Recognition of a halobacterial metallophosphoesterase by a minibinder

A surface that mixes histidines, charged groups and nonpolar side chains poses a double problem. A partner must cover the nonpolar parts while replacing the hydrogen bonds that the polar parts give up with water. Here the surface belongs to a metallophosphoesterase from Halobacteria, and the partner is a helical minibinder of 92 residues. All structures and binding effects described come from computation, not measurement.

Target sequence: MTRYLISDLHLEHANIIDYCDRPFTDVEEMNEALVDNWNQTVDEDDEVIFVGDLALTRGEDQVCEWIARLNGRLVFIRGNHDSLRDGIDGLGAHEWYVLSHGDWRFLCTHWPEKVPQDWDGWVVHGHHHDNHPDQFPFIDPENQRVNVSVELLEYTPLNIDLLTNYIDLDKRFADVNDARQAWEDHKK

Starting binder: RTLRELYNLLKKRFEELYEEYKNLKGEEKKEKLIEKILDLRDDAAMIQSQNGIEAEEQKIFSEEDFVKEGIEQLKEHMEKFEKKLKELEKQQ

Structure prediction before any mutation:
């Protein structure tokens, strides 16, 4: 059993391609690529902490159909689109989730702006995609923040053991590719 | 994408939606137009939230007047968004 982190798939959301300059030609290509990347990475016995904004849909049945296509067990944290009036309320989504992994503890929440003032540890968030790289990079150790928006993760769920390796480097990283490169170089 | 670029994308989509509204015929097109109104409203709110701009109050519309009320609210939303964007740009 392996744990993964990811957020902001935005399935069915054609406009997100332009807003975030995603490398897909249309929404159907994007949806299939995201599902394929997930299912090639996540096995049925694995767990994914999903940090909000799964799909742009107007009904619980449509959201459930998407979830049924994704491997593994989902811990679902509510995001912007997941809070739409006619959507996600019936699925039991968390507002936030405290993830324990070895000696690590992460507060997982969609909006980094809504972290309680008395939390003084690491936060895993989404929401900002790759549109605020100065404030919300993939890893910001000075502020103890991790942005798991798909644009920063090569559109693939992130193994938490890799994340903790990258955090141990004690460096700011713009995206997962930069962190992977630094970690491989550090092992030498 | 910068905030100006994101606003320009939203504005272009709103103008296309408004033209579609002006040419509205039949109930089938009305349902599709409702979906587009809701989608663009949610897009604008998302982008405002990501940029520290206070979201507009979202009103509940009647089913019979949903398209007219929705497009009018969205027009006002886009106008207020542009005003705030220009204020932020003057601070640069």
């Amino acid at each position: 059993m392996t744990r993964y982190l990811i957020s902001d798939l935005h399935l069915e959301h054609a406009n997100i391609i332009d807003y975030c300059d995603r490398p897909f030609t249309d929404v159907e290509e994007m949806n299939e690529a995201l599902v394929d990347n997930w299912n090639q990475t996540v096995d049925e016995d694995d767990e994914v902490i999903f940090v909000g904004d799964l799909a742009l849909t107007r009904g619980e049945d449509q959201v459930c159909e998407w979830i049924a296509r994704l491997n593994g067990r989902l811990v679902f944290i509510r995001g912007n689109h997941d809070s739409l009036r006619d959507g996600i309320d019936g699925l039991g989504a968390h507002e936030w989730y405290v993830l324990s992994h070895g000696d690590w503890r992460f507060l997982c929440t969609h909006w980094p702006e809504k972290v309680p003032q008395d939390w003084d540890g690491w936060v895993v968030h989404g929401h900002h995609h790759d549109n605020h790289p100065d404030q919300f990079p993939f890893i910001d150790p000075e502020n103890q923040r991790v942005n798991v928006s798909v644009e920063l993760l090569e559109y693939t769920p992130l193994n938490i053991d890799l994340l903790t390796n990258y955090i141990d480097l004690d460096k700011r990283f713009a995206d997962v590719n930069d962190a992977r490169q630094a970690w491989e170089d550090h092992k030498k | 994408r910068t905030l100006r670029e994101l606003y320009n994308l939203l504005k272009k989509r709103f103008e296309e939606l408004y033209e579609e509204y002006k040419n509205l015929k039949g109930e089938e097109k009305k349902e599709k137009l409702i979906e587009k109104i809701l989608d663009l409203r949610d897009d604008a709110a998302m982008i405002q939230s990501q940029n520290g701009i206070e979201a507009e109050e979202q009103k509940i519309f009647s089913e019979e007047d949903f398209v007219k009320e929705g497009i009018e609210q969205l027009k006002e939303h886009m106008e207020k968004f542009e005003k705030k964007l220009k204020e932020l740009e003057k601070q640069q």

The first mutant is L6R/A55V/F61L. Binder Leu6, in helix 1, rests against target Tyr19, while binder loop residues Ala55 and Phe61 make no lasting contact. With these substitutions, the predicted hold on the target loosens greatly relative to the starting design. The mutant cannot be placed reliably, so contacts do not explain the loss.

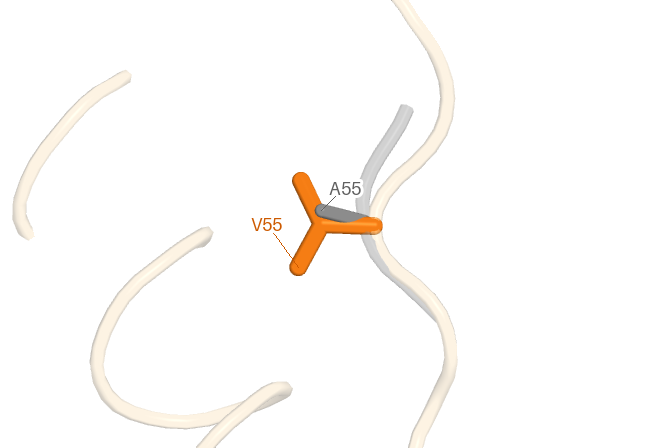
A55V is laid onto the earlier pose with no target residue near enough to draw; close-ups show old side chains in gray, new ones in orange and target residues in blue. Dashes in these pictures mark polar contacts in a single prediction; the text counts only contacts that most of the models share.

L6Q/L9F/I47M alters three binder residues that lie against target Tyr19, with Leu9 also meeting target Asp18. In this mutant, the modelled association is far weaker than in the starting design. No dependable binding geometry emerges. Reshaping several sides of the enclosure around the tyrosine may spoil the fit.

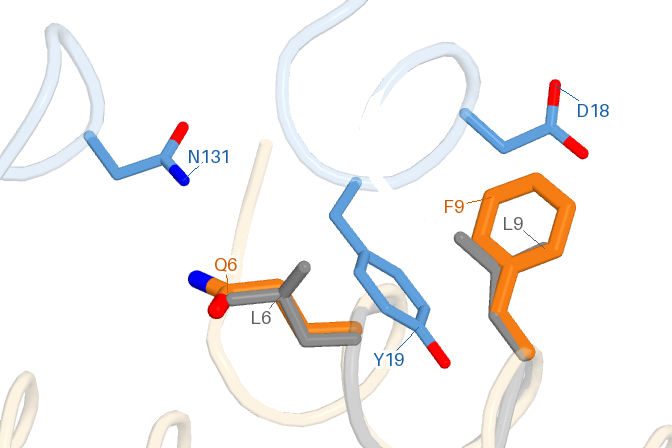
L9F and L6Q are laid onto the earlier pose beside target Asp18, Tyr19 and Asn131.

In R1K/I47S/I60L, the outgoing Arg1 forms a salt bridge with target Asp21, touches Tyr19, and hydrogen-bonds to the Asp18 backbone and, through its own backbone, to Asn131. Binder Ile47 touches target Tyr19, while binder Ile60 has no steady partner. The computed effect on binding is strongly detrimental, and the complex is poorly defined. Lysine keeps the charge but may not reproduce the hydrogen bonding of arginine, and serine offers little nonpolar surface.

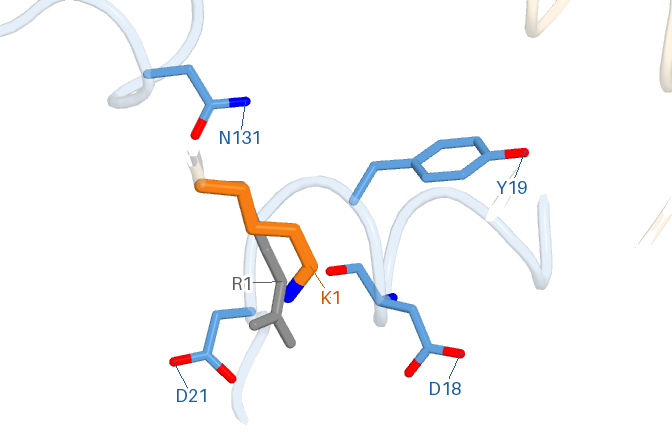
R1K is superimposed on the earlier pose with target Asp18, Tyr19, Asp21 and Asn131.

L6R/D39N/I60E replaces binder Leu6, beside target Tyr19, and the noncontacting Ile60. It also replaces Asp39 of helix 2, which touches target Leu56 and pairs with the charge of target Arg58. According to the prediction, this binder holds the target better, and it becomes the best design so far.

Binder Arg6 lies against target Tyr19 and Asn131, while Asn39 keeps the Leu56 contact and exchanges the salt bridge for a hydrogen bond to Arg58. Elsewhere, binder Met46 gains target Ile16, and binder Leu10 largely loses Tyr19. The long arginine chain plausibly stands in for leucine while reaching farther, but no single substitution can be credited. Since L6R also occurs in the first mutant, the loss there probably involves A55V or F61L.

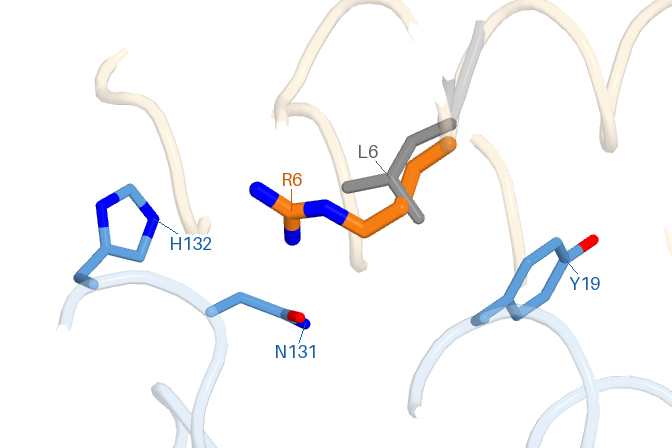
L6R is shown with target Tyr19, Asn131 and His132.

R1F/R13Q/D42L is built on this new background. Besides Arg1 and its polar network, it replaces binder Arg13, which hydrogen-bonds to target Asn15 and pairs with Asp18, and binder Asp42, which pairs with target Arg58. With these changes, the predicted grip slackens sharply, leaving no trustworthy structure of the complex. Removing the charged partners of target Asp21, Asp18 and Arg58 together may cost too much.

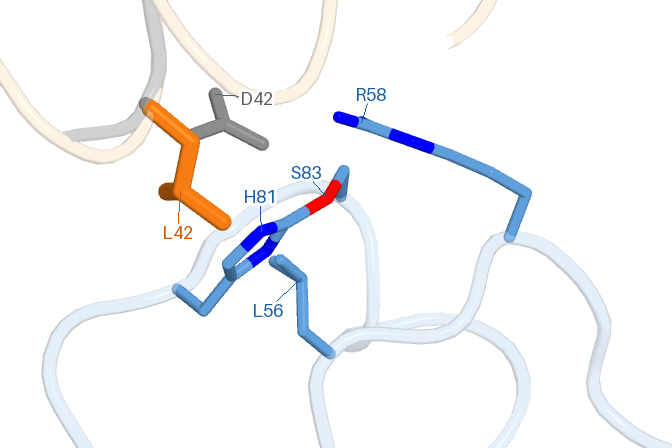
D42L is laid onto the earlier pose near target Leu56, Arg58, His81 and Ser83.

N39E/D43K/N51T falls entirely in helix 2. Binder Asn39 contacts target Leu56 and Arg58, Asp43 hydrogen-bonds to target His13, Asn15 and Tyr19, and Asn51 hydrogen-bonds to target His132. In this mutant, binding is expected to be much weaker than in the best design so far. Its placement is uncertain, but the charge reversal at position 43 is a reasonable suspect, because charged lysine cannot accept hydrogen bonds as a carboxylate does.

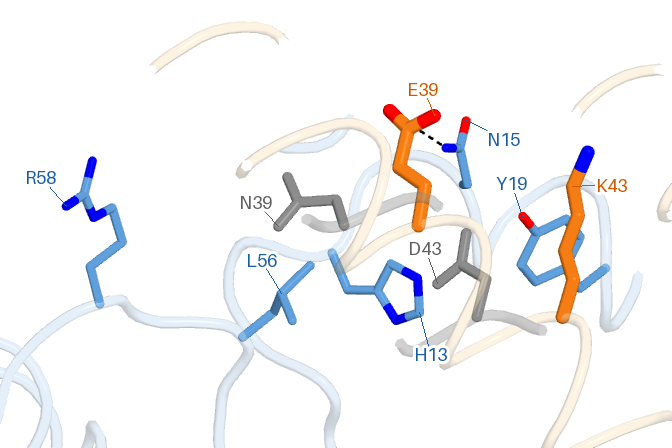
D43K and N39E are shown with target His13, Asn15, Tyr19, Leu56 and Arg58.

R1I/D43N/N51H changes the binder's partners for target Asp21, His13 and His132, respectively. The modelled effect on binding is severely unfavorable, and no clear arrangement is found. Asparagine preserves the shape of Asp43 but removes its charge and turns one acceptor into a donor. That may matter, although losing binder Arg1 or Asn51 could equally be responsible.

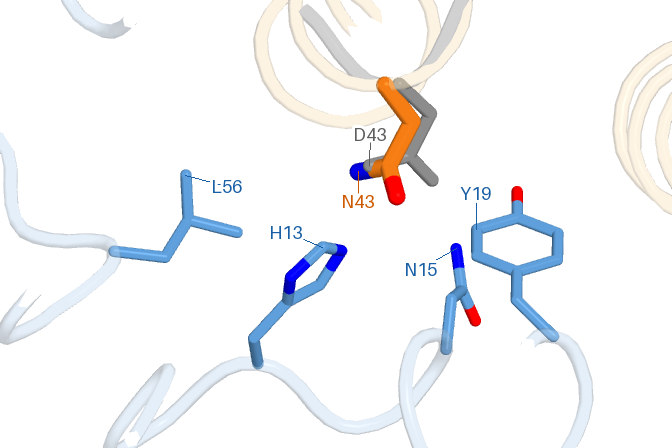
D43N is superimposed on the earlier pose with target His13, Asn15, Tyr19 and Leu56.

N39W/I47M/N51S replaces the helix 2 residues that meet target Leu56 and Arg58, Tyr19, and His132, in that order. The prediction makes this binder far worse at holding the target. Its contacts cannot be assigned with confidence. Tryptophan may be too bulky for position 39, and serine may be too short to reach the histidine.

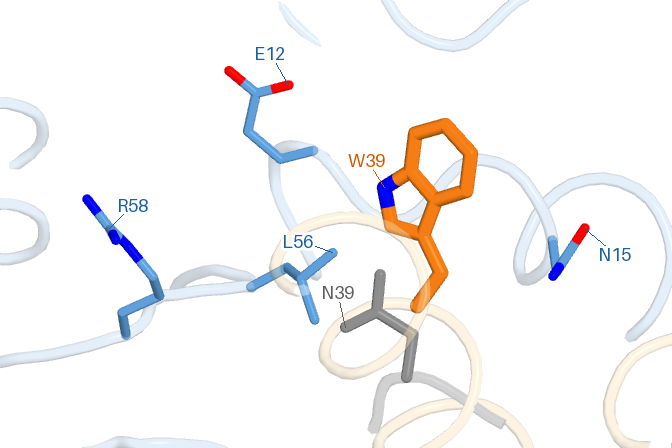
N39W is shown with target Glu12, Asn15, Leu56 and Arg58.

R1M/L9T/L10R concerns the binder's amino-terminal end, where Arg1 and Leu9 both contact target Asp18 and Tyr19, and Leu10 only grazes the tyrosine. With these substitutions, the computed hold weakens drastically, and the binder has no well-defined position. Methionine cannot form the salt bridge to target Asp21, and threonine and arginine probably make a poorer covering for the ring than the leucines do.

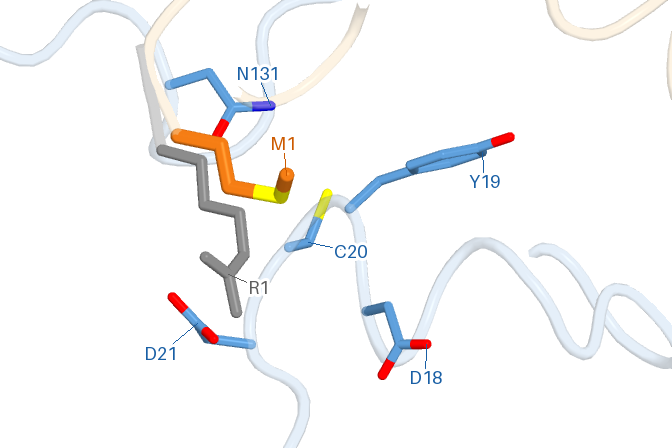
R1M is laid onto the earlier pose with target Asp18, Tyr19, Cys20, Asp21 and Asn131.

L9I/R13F/D42E replaces binder Leu9, against target Asp18 and Tyr19; binder Arg13, bonded to target Asn15 and Asp18; and binder Asp42, paired with target Arg58. In this mutant, the predicted association is stronger than in the best design so far, and all three substitutions are carried forward.

Binder Ile9 keeps the contacts of leucine. Phe13 gives up the polar bonds of arginine but lies against target Asn15, Asp18 and Tyr19, and binder Leu10 regains the tyrosine. Glu42 retains the salt bridge and adds a hydrogen bond to target His81, presumably owing to its extra methylene. Fuller enclosure of the tyrosine, the added hydrogen bond or both could account for the gain. The salt bridge from position 13 is evidently dispensable in this setting.

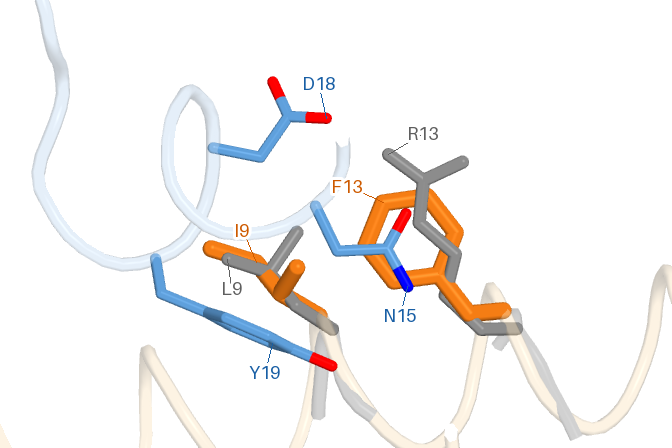
R13F and L9I are shown with target Asn15, Asp18 and Tyr19.

Y7F/Y21K/K29E changes three helical binder residues, none in sustained contact with the target. The calculated effect on binding is detrimental. The new side chains likewise stay off the target, yet binder Glu42 loses its salt bridge to target Arg58. This suggests an indirect effect, perhaps through helix packing or charge distribution.

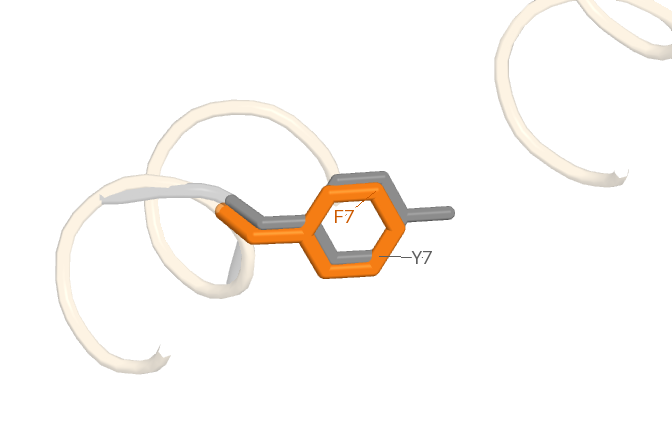
Y7F is shown with no target residue near enough to draw.

In I9Y/F13M/E35M, the outgoing Ile9 and Phe13 cover target Asp18 and Tyr19, Phe13 also meets target Asn15, and Glu35 just brushes target Arg58. According to the model, this binder holds the target less well, and its position shifts. Tyr9 only skims Asn15, Met13 has no steady partner, and Met35 touches target Glu12. Binder Arg6 and Glu31 gain salt bridges to target Asp18 and Arg58, respectively, and binder Ile34 meets Arg58, but binder Arg1 loses contacts with target Asp18, Tyr19 and Asp21. The new ion pairs apparently do not repay the disruption around the tyrosine.

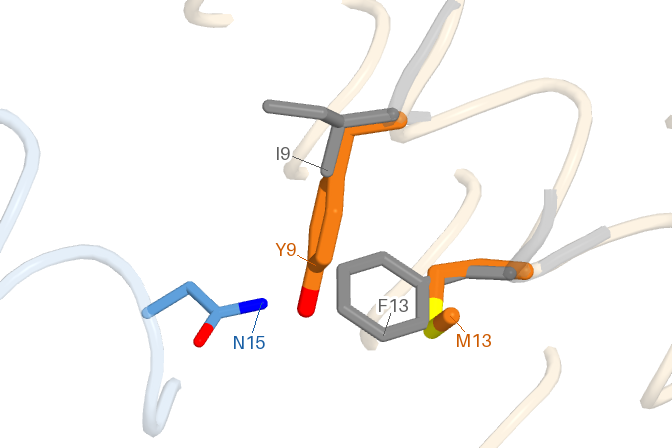
F13M and I9Y are shown near target Asn15, with the old binder laid onto the new pose.

R1Q/N39P/N51R replaces the binder residues bonded to target Asp21, Arg58 and His132, respectively. With this combination, the expected hold loosens greatly, and no reliable complex results. Proline lacks the backbone amide hydrogen and may distort helix 2, while glutamine removes the charge that faces Asp21.

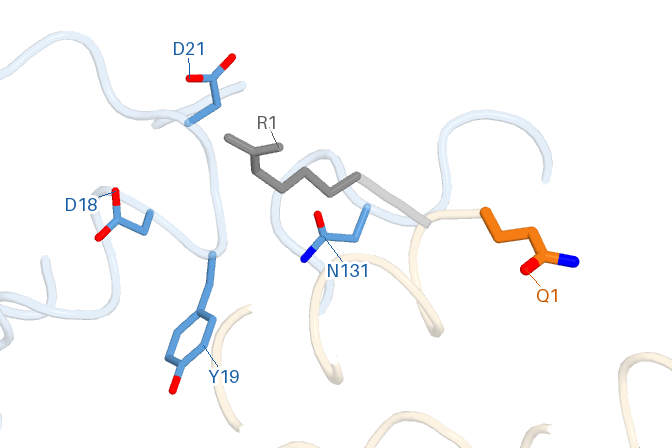
R1Q is laid onto the earlier pose with target Asp18, Tyr19, Asp21 and Asn131.

L10R/L38V/E42F alters binder Leu10, against target Tyr19; binder Leu38, against target Arg58; and binder Glu42, bonded to target Arg58 and His81. In this mutant, computed binding is far weaker than in the best design so far, and the geometry is unresolved. Phenylalanine can make neither the salt bridge nor the hydrogen bond of glutamate, a likely cost, although the other substitutions may contribute.

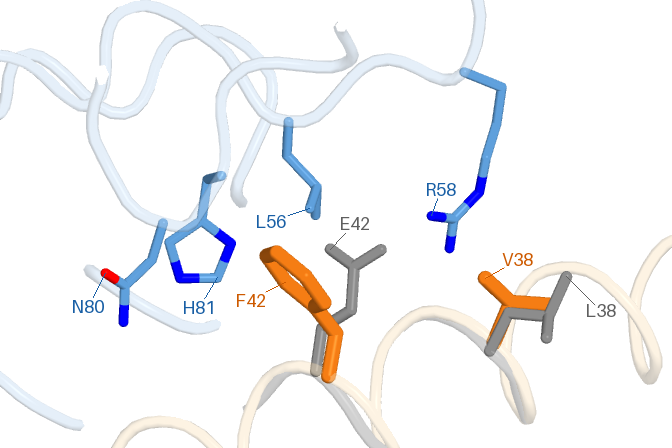
E42F and L38V are superimposed on the earlier pose with target Leu56, Arg58, Asn80 and His81.

N39Q/D43S/M46Y replaces binder Asn39, beside target Leu56 and Arg58; binder Asp43, bonded to target His13, Asn15 and Tyr19; and binder Met46, nestled against target Ile16, Tyr19 and His81. The predicted effect on binding is heavily detrimental, with no secure placement. Serine probably cannot span the partners of aspartate, and a rigid ring may not fit where flexible methionine does.

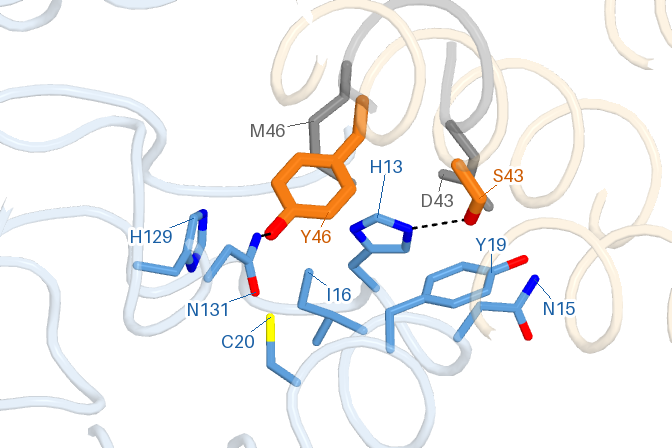
M46Y and D43S are shown with target His13, Asn15, Ile16, Tyr19, Cys20, His129 and Asn131.

The best design overall carries L6R/L9I/R13F/D39N/D42E/I60E. It is predicted to bind far better than the starting design, through a confidently modelled interface.

Final binder: RTLRERYNILKKFFEELYEEYKNLKGEEKKEKLIEKILNLREDAAMIQSQNGIEAEEQKEFSEEDFVKEGIEQLKEHMEKFEKKLKELEKQQ

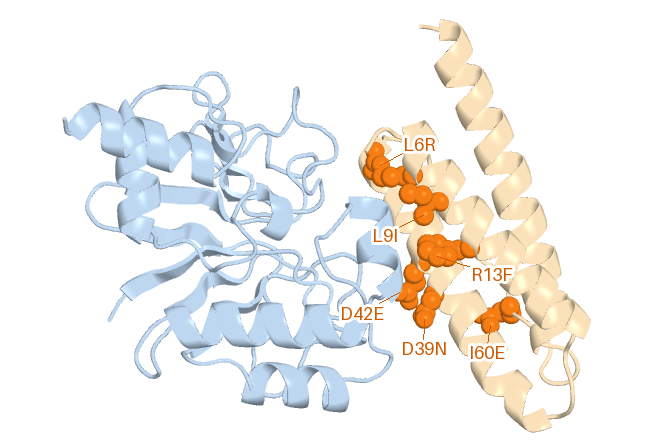
The whole final complex shows the target in pale blue, the binder in pale orange and the side chains that differ from the start as orange spheres.

The predictions favor a binder that surrounds target Tyr19 with nonpolar side chains, here Ile9, Leu10, Phe13, Met46 and Ile47, and borders them with well-matched polar groups. These include an arginine at position 1 for target Asp18 and Asp21, and an aspartate at 43 for target His13, Asn15 and Tyr19. Binder Ser49, Gln50 and Asn51 supply neutral hydrogen bonds to target His127 and His132, while binder Arg6 rests against target Asn131. Around target Arg58, the favored set is leucine at 38, a small amide at 39 and a carboxylate at 42 long enough to reach target His81 as well.

The predictions disfavor mutants that replace binder Arg1, Asp43, Ile47 or Asn51, or that put an aromatic ring at 9, arginine at 10, proline or a larger side chain at 39, or a nonpolar residue at 42. Changes away from the interface can also carry a cost. Because every mutant combines three substitutions, these preferences are inferred from combinations, and none is established for a single position alone.